Designing a minibinder for a histidine triad domain protein

The target is a histidine triad domain protein from Amygdalobacter.

Target sequence: MQVDDCLFCKMARNEIAVDKVYENDELFVINDIHPKAEVHQLIIFKEHYVNFMDPAISTQAGLQGLQALVNALPVLVEKDNLAKRGFRLVQNNGENAGQSVMHIHFHFLSDPKYRDQL

Starting binder sequence: GPPLFPIKVNVEQYYMAGSILNRNKKKVKVIEAENPDYYAQEAIVPKSIVKEILKAAKIKKEEELPEKEDEYALIIIIDKKDYPPPS

Computed backbone of the complex, before any changes:
């Protein structure tokens, strides 16, 4: 459910002014301010689900968010001309798997050097 | 080189500053490993961008900017405990 002191919830409510490079009814996208790739953006759901293990994400509301994610990806790819290079979409579930912010988000990553890394 | 202008910020101000730097396409150097207690964003920016960041972050330090300088080495500093980067 919504958390008043959640950083990403505050951004969704425009309580923290950030440059949203893409936005629709379900999600928004910002540039990562500690980028780890040539393209490193965060796709952030406006609704506060912890991650994919949150029971609320499999409801109709959560599925609308997932549909919005799928709809956003071609727009992000076109914006940065990534159709040939490609991208990685990384979403971590749980602190021991590397999740540091407990509000579902997706790293949208692209870099020429990713060719041989996983 | 350009005079240093350090500001210490909370997590909300850190994101606001980073967003302004990105929107203005400034080359940001992120300092993560050299200080065990702090992250920093470092950028060479014109006075107008420093003022924009201070205004957005509600930091009252504008009178500390020398009038005749064109650019500043802006250093935006946050305690590591206040900013776990999203992962």
């Amino acid at each position: 459910m919504q958390v008043d002191d959640c950083l990403f919830c505050k951004m969704a409510r425009n309580e923290i002014a950030v440059d949203k490079v893409y936005e629709n009814d379900e999600l928004f996208v910002i540039n990562d301010i500690h980028p780890k790739a040539e393209v490193h953006q965060l796709i952030i759901f406006k609704e506060h689900y912890v991650n994919f293990m949150d029971p609320a994400i499999s409801t109709q509301a959560g599925l609308q968010g997932l549909q919005a994610l799928v709809n956003a990806l071609p727009v992000l790819v076109e914006k940065d001309n990534l159709a040939k290079r490609g991208f990685r979409l990384v979403q971590n579930n749980g602190e021991n798997a590397g999740q540091s912010v407990m509000h579902i988000h997706f790293h949208f990553l692209s870099d020429p050097k990713y060719r041989d890394q996983l | 080189g350009p005079p240093l202008f350090p500001i210490k910020v909370n997590v909300e101000q850190y994101y606001m500053a980073g967003s302004i730097l990105n929107r203005n396409k400034k080359k940001v150097k992120v300092i993560e490993a050299e200080n065990p207690d702090y992250y920093a964003q470092e950028a060479i920016v014109p006075k107008s961008i420093v003022k924009e960041i201070l205004k957005a972050a509600k930091i009252k330090k504008e009178e500390e900017l020398p009038e005749k300088e064109d650019e500043y080495a802006l250093i935006i500093i946050i305690d590591k405990k206040d900013y776990p980067p999203p992962s």

All structures and binding effects described here come from computation, and none is an experimental measurement.

What does Y83W, in the binder's C-terminal loop, do to the starting design? The predicted effect is negative. Trp83 rests against the target's Ile33 and His34 just as Tyr83 does, while the binder's Arg23 loses touch with the target's Asp19. The larger ring finds no new partner, but the local contacts do not explain the decline. The starting design remains the parent, the best design so far, on which each candidate is built.

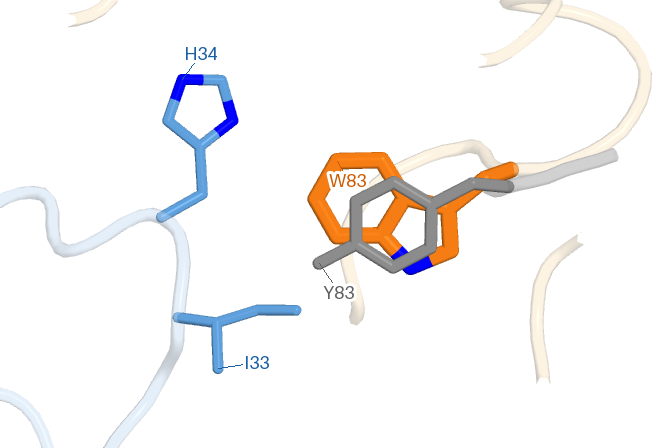
Y83W beside the target's Ile33 and His34, with the old side chain in gray, the new one in orange and target residues in blue. Only one of the repeated predictions is pictured each time, with dashes for its possible hydrogen bonds; the text follows the consensus of the predictions, so the two can differ.

How does a candidate combining E12M, Y83H and S87T fare? It is predicted to bind far worse, and cannot be placed reliably on the target. In the parent, Glu12 forms a salt bridge with the target's Lys10, Tyr83 lies against Ile33 and His34, and Ser87 hydrogen-bonds to Gly98 and Ser100. Methionine cannot form that bridge, but the blame cannot be assigned to any one mutation.

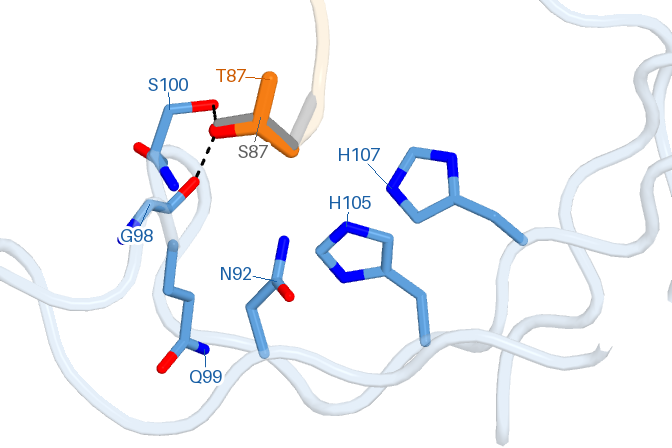
S87T near the target's Gly98, Ser100 and His105.

What about M16Y, in the binder's first helix? Here the predicted effect is strongly negative. The parent's Met16 leans on the target's Ile16, whereas the tyrosine version has no dependable bound arrangement. A flexible, unbranched chain may fit where a rigid ring does not.

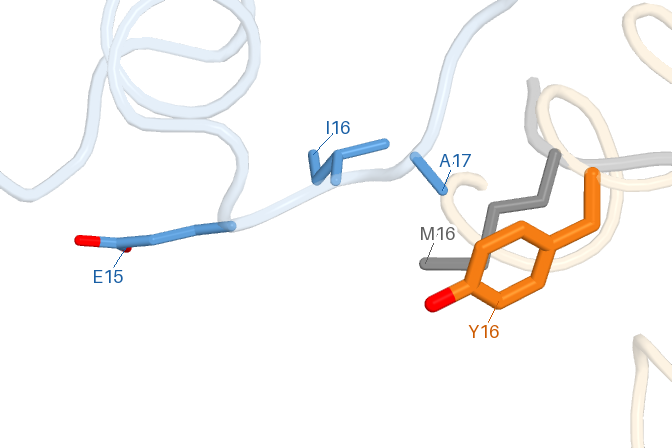
M16Y near the target's Glu15, Ile16 and Ala17.

What happens with P86T, near the binder's C-terminus? The candidate is predicted to bind much worse, with its placement left uncertain. Pro86 normally nestles among the target's Phe8, Leu42 and Val101. Proline offers this hydrophobic patch a nonpolar ring and also restrains the backbone, so threonine probably gives up both fit and rigidity.

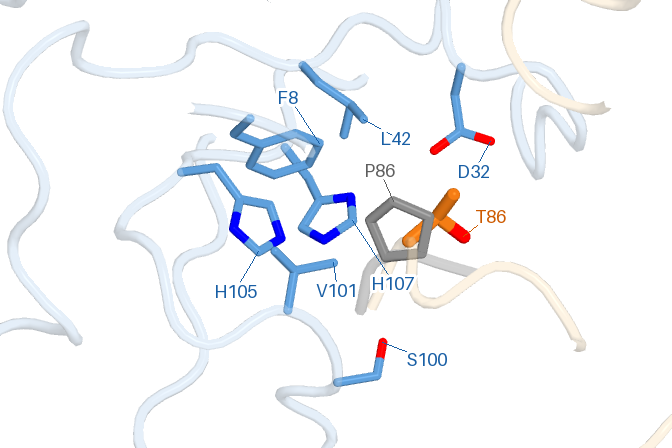
P86T near the target's Phe8, Leu42 and Val101.

How does N22T, in the first helix, compare with the parent? Its predicted effect is negative. Asn22 only grazes the target's Asn31, Asp32 and Ile33, and Thr22 is similarly marginal against Asp19 and Asn31. Elsewhere the binder's Glu12 and Pro84 gain packing against the target's Lys10 and Ser100, respectively, so the contacts offer no clear reason for the loss.

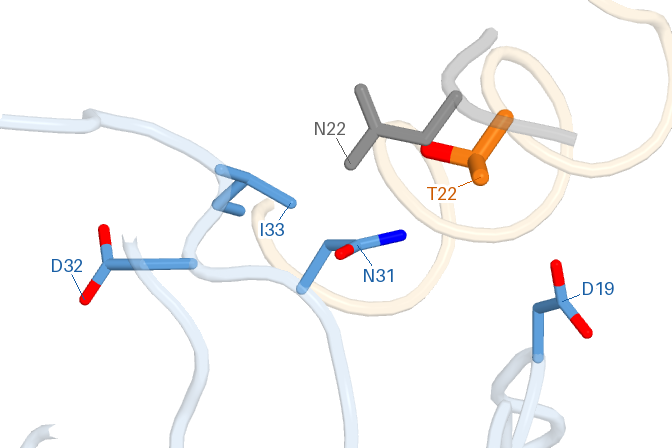
N22T near the target's Asp19, Asn31, Asp32 and Ile33.

What comes of E32I, in the binder's second strand? This candidate is predicted to bind better. Glu32 hardly reaches the target's Lys36, whereas Ile32 sits against the target's His34, a contact that the binder's Val30 gives up. The binder's Asn22 also settles against the target's Asn31. Isoleucine suits a strand and plausibly gives the histidine ring a better nonpolar surface. E32I is carried forward in the new parent.

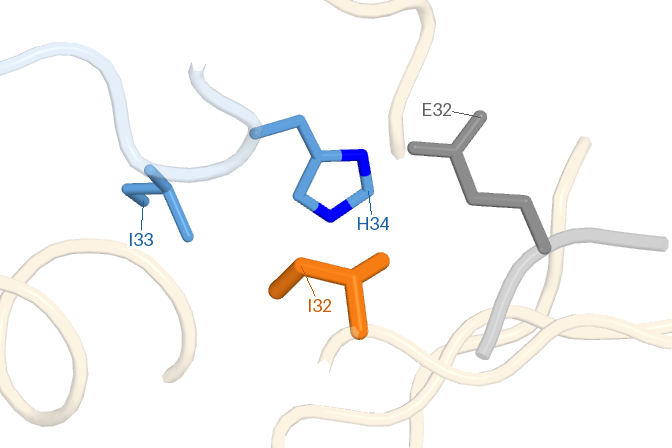
E32I with the target's Ile33 and His34, the old binder overlaid on the new pose.

What does Y39N do in the third strand? The predicted effect is negative. Tyr39 lies against the target's His34, but the short, polar Asn39 keeps no lasting contact. The binder's Ile32 also leaves His34, its Asn22 leaves Asn31, and its Pro85 loses a backbone hydrogen bond to Ser100, although Pro86 now touches that serine. The tyrosine may help hold the surrounding interface in place.

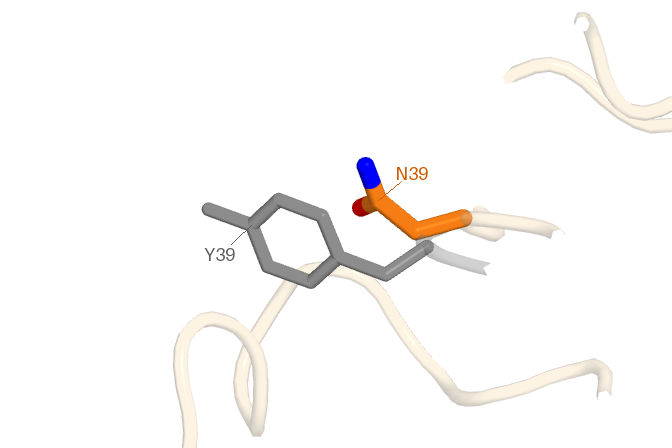
Y39N, with the old binder overlaid on the new pose and no target residue near enough to draw.

How do N22W, Y39K and P85A behave together? The candidate is predicted to bind far worse, and no trustworthy complex emerges. The mutations alter the binder residues that meet the target's Asn31, His34 and Ser100, respectively. Losing Tyr39 has already proved costly in the predictions, but its share here cannot be separated from the others.

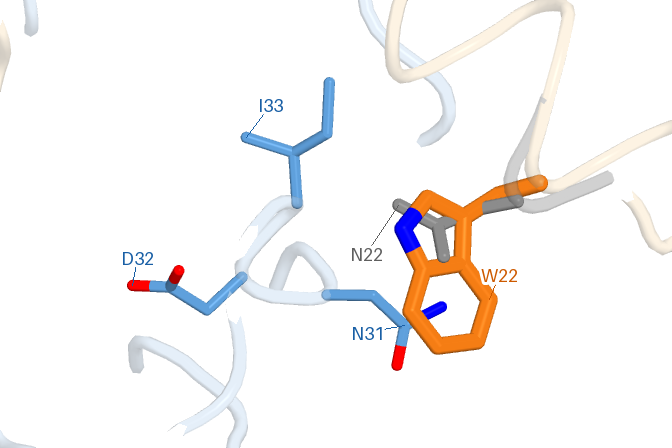
N22W near the target's Asn31, Asp32 and Ile33.

What follows from Y14L, Q41L and S87H, spread over helix, strand and tail? Their predicted effect is strongly negative. Leu14 still touches the target's Ile33 but loses the tyrosine's packing and hydrogen bond with His34. Leu41 drops the contact Gln41 makes with Ile33. His87 bonds through its backbone to the target's Ser100 and His105, without the serine's side-chain bonds. New contacts from the binder's Tyr15 to Ile30 and Pro85 to His34 do not compensate. Weaker support around Ile33 and His34 is a plausible cause, though no mutation is isolated.

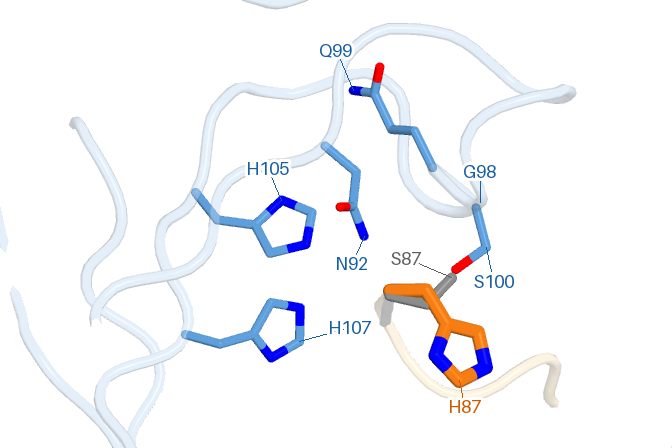
S87H near the target's Gly98, Ser100 and His105.

What if E12R, Y15F and Y39F are made at once? Predicted binding is much worse, and the binder's position becomes unreliable. Arginine puts a positive charge where Glu12 pairs with the target's Lys10, which could be repulsive. The phenylalanines remove the hydroxyls of Tyr15, which covers the target's Leu7, Met11 and Ile33, and Tyr39, which meets His34. Any of these changes could contribute.

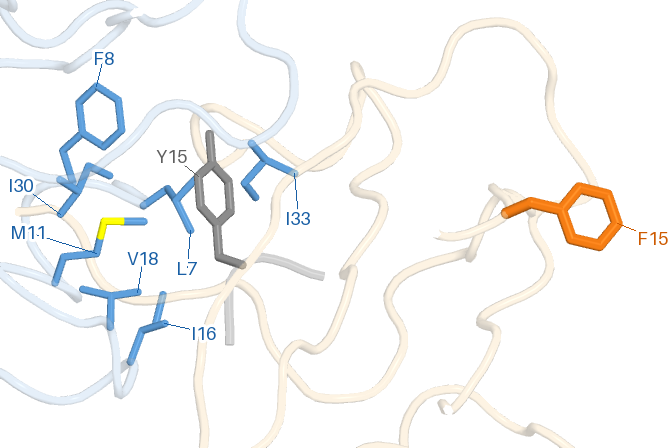
Y15F near the target's Leu7, Met11 and Ile33, with the variant overlaid on the parent's pose.

How does the tail respond to P86S? The predicted effect is strongly negative, with no credible docking arrangement. Like threonine, serine puts a small polar side chain in place of the ring that fits against the target's Phe8, Leu42 and Val101. Both results suggest that this patch favors a compact, rigid, nonpolar residue.

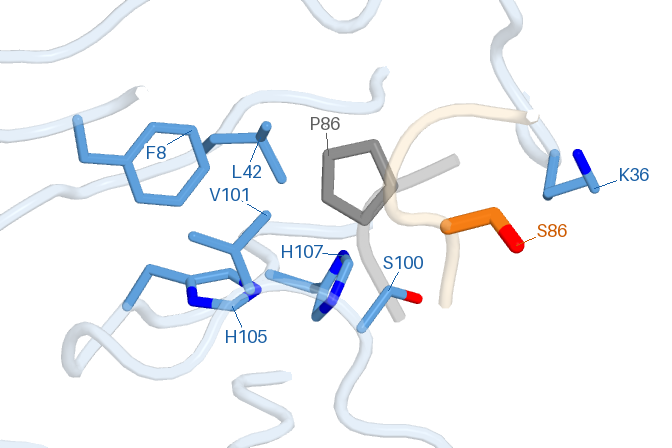
P86S near the target's Phe8, Leu42 and Val101.

And what of Y15D, in the first helix? This candidate is predicted to bind far worse and has no well-defined place on the target. Tyr15 spreads across the target's Leu7, Met11 and Ile33. Aspartate is too short to cover that surface, and burying its charge among hydrophobic residues would probably be costly.

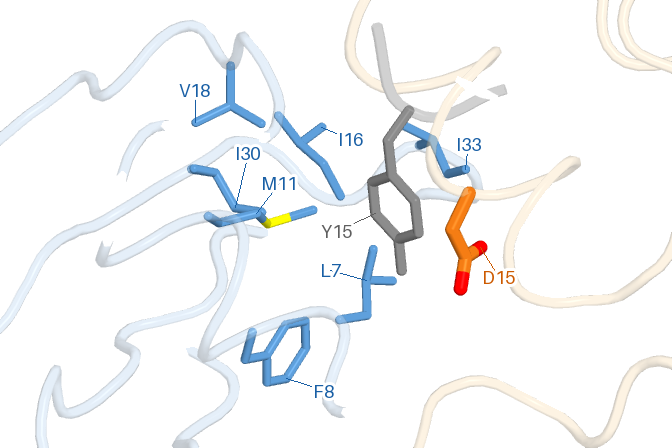
Y15D near the target's Leu7, Met11 and Ile33.

What does V11T, a swap between side chains of similar shape, do? Its predicted effect is strongly negative, leaving the binding mode in doubt. The binder's Val11 only brushes the target's Leu7, so the contacts do not account for so large a drop. A hydroxyl may be unwelcome here, or may unsettle the binder's helix.

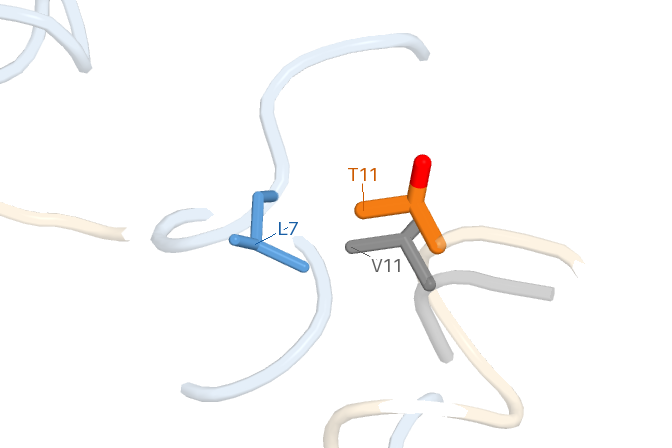
V11T beside the target's Leu7.

What happens when I32M alters the second strand again? The candidate is predicted to bind much worse. Met32 fails to hold Ile32's contact with the target's His34. The binder's Tyr39 also leaves His34, and its Asn22 leaves Asn31. In the tail, Pro85 trades its hydrogen bond with Ser100 for packing on His34, and Pro86 touches Ser100. Since both glutamate and methionine trail isoleucine, a branched shape may matter as well as hydrophobicity.

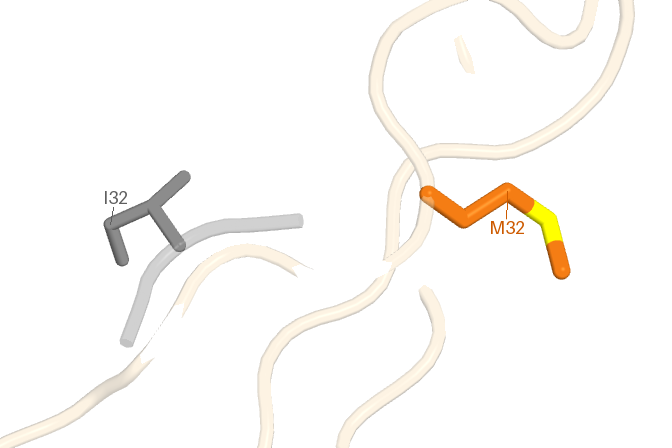
I32M, with the old binder overlaid on the new pose and no target residue within drawing range.

How do Y14A, Y15F and N22T, all in the first helix, turn out? Together their predicted effect is strongly negative. The binder shifts on the target, and Ala14 scarcely reaches Ile33, losing the tyrosine's hold on His34. Phe15 adds the target's Val18 and Ile30 to its partners, while Thr22 only skims Asp19 and Asn31. The binder's Ile32 leaves His34, Pro85 loses its bond to Ser100, and Pro86 exchanges Phe8 for His107. Broader packing at position 15 does not rescue this combination.

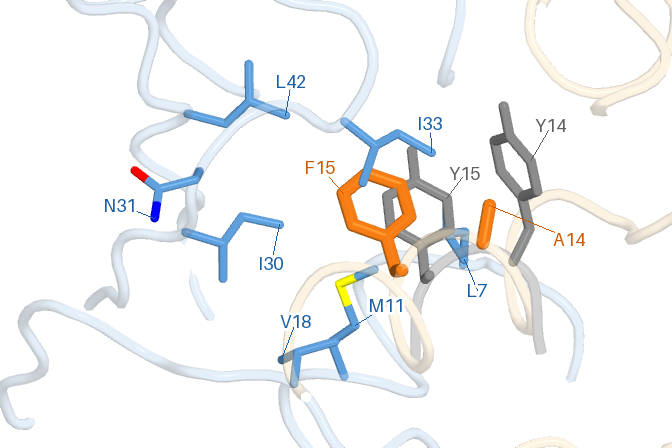
Y15F and Y14A near the target's Leu7, Met11, Val18, Ile30 and Ile33.

What does S87Q do at the very end of the chain? Predicted binding is about the same, so the parent stays. Gln87 gives up the serine's side-chain hydrogen bonds to the target's Gly98 and Ser100, but its backbone still bonds to Ser100 and now also to His105. This suggests that the backbone does much of the work here.

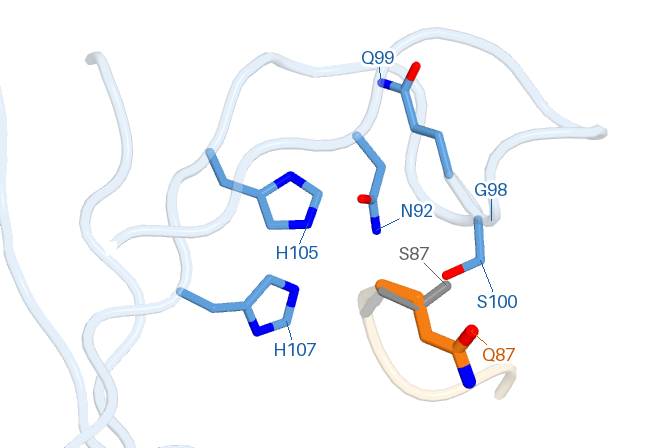
S87Q near the target's Gly98, Ser100 and His105.

What results from combining N22R, R23K and S87N? The predicted effect is positive. Arg22 keeps the contact with the target's Asn31, extends to Ile33 and Pro35, and hydrogen-bonds to the backbone of Ile33. Lys23 touches the target's Asp19 without the salt bridge that Arg23 makes in the parent. Asn87 bonds through its backbone to Ser100 and His105, as glutamine does. Arginine's reach is an appealing explanation, but none of these mutations is tested alone. All three pass into the new parent.

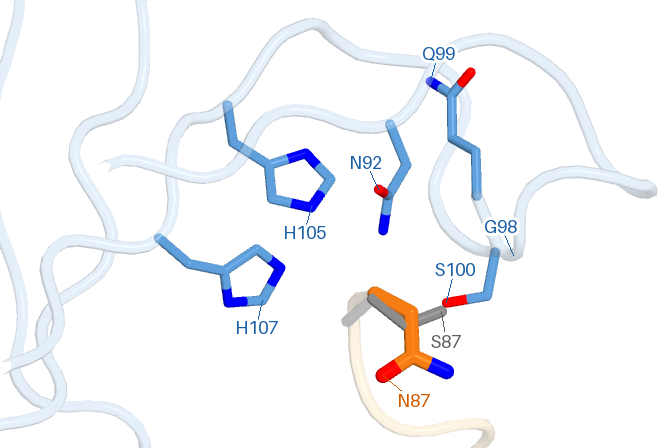
S87N near the target's Gly98, Ser100 and His105.

How does the first helix take E12W, M16I and S19F? The candidate is predicted to bind far worse, with no convincing placement. In the parent, Glu12 pairs with the target's Lys10, Met16 rests on Ile16 and Ala17, and Ser19 touches Val18 and hydrogen-bonds to the backbone of Asp19. The new side chains cannot reproduce those polar interactions and may crowd the surface, though their separate effects are unknown.

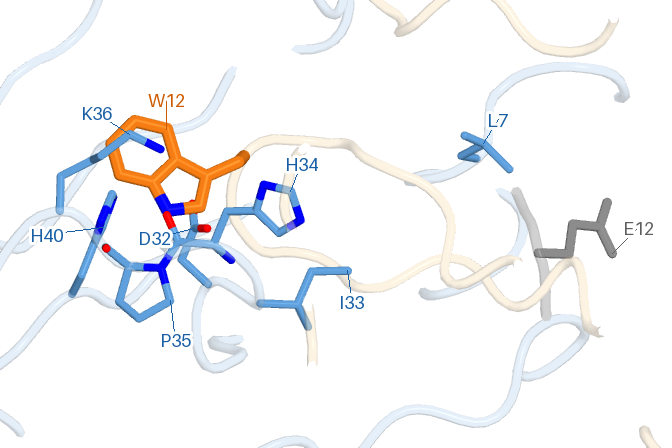
E12W near the target's Leu7, Asp32, Ile33 and His34, with the variant overlaid on the parent's pose.

The best design overall carries N22R, R23K, E32I and S87N. It is predicted to bind far better than the starting design, and its modelled interface is confident.

Final binder sequence: GPPLFPIKVNVEQYYMAGSILRKNKKKVKVIIAENPDYYAQEAIVPKSIVKEILKAAKIKKEEELPEKEDEYALIIIIDKKDYPPPN

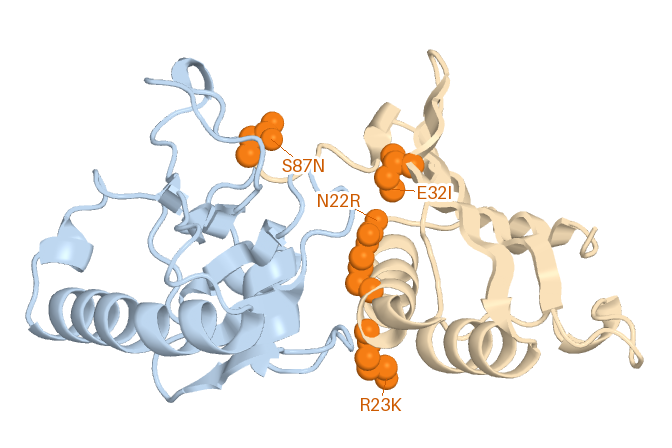
The whole final complex, with the target in pale blue, the binder in pale orange and side chains that differ from the start as orange spheres.

The predictions favor a binder that surrounds the target's Ile33 and His34 with aromatic and branched nonpolar side chains: Tyr14, Ile32, Tyr39 and Tyr83. They also favor a ring at binder position 15 over the target's Met11 and Ile33, valine at 11 beside Leu7, and flexible methionine at 16 against Ile16. In the tail, Pro86 suits the patch formed by the target's Phe8, Leu42 and Val101, while position 87 tolerates serine or glutamine, and asparagine in combination, with its backbone bonded to Ser100.

The favored design also keeps Glu12 opposite the target's Lys10, Ser19 against the backbone of Asp19, and Arg22 reaching the backbone of Ile33, although evidence for these comes only from combined mutations. The predictions argue against polar replacements for Val11, Tyr15, Tyr39 or Pro86, and against assuming that any hydrophobic residue will do: tyrosine at 16, methionine at 32 and tryptophan at 83 all lower predicted binding.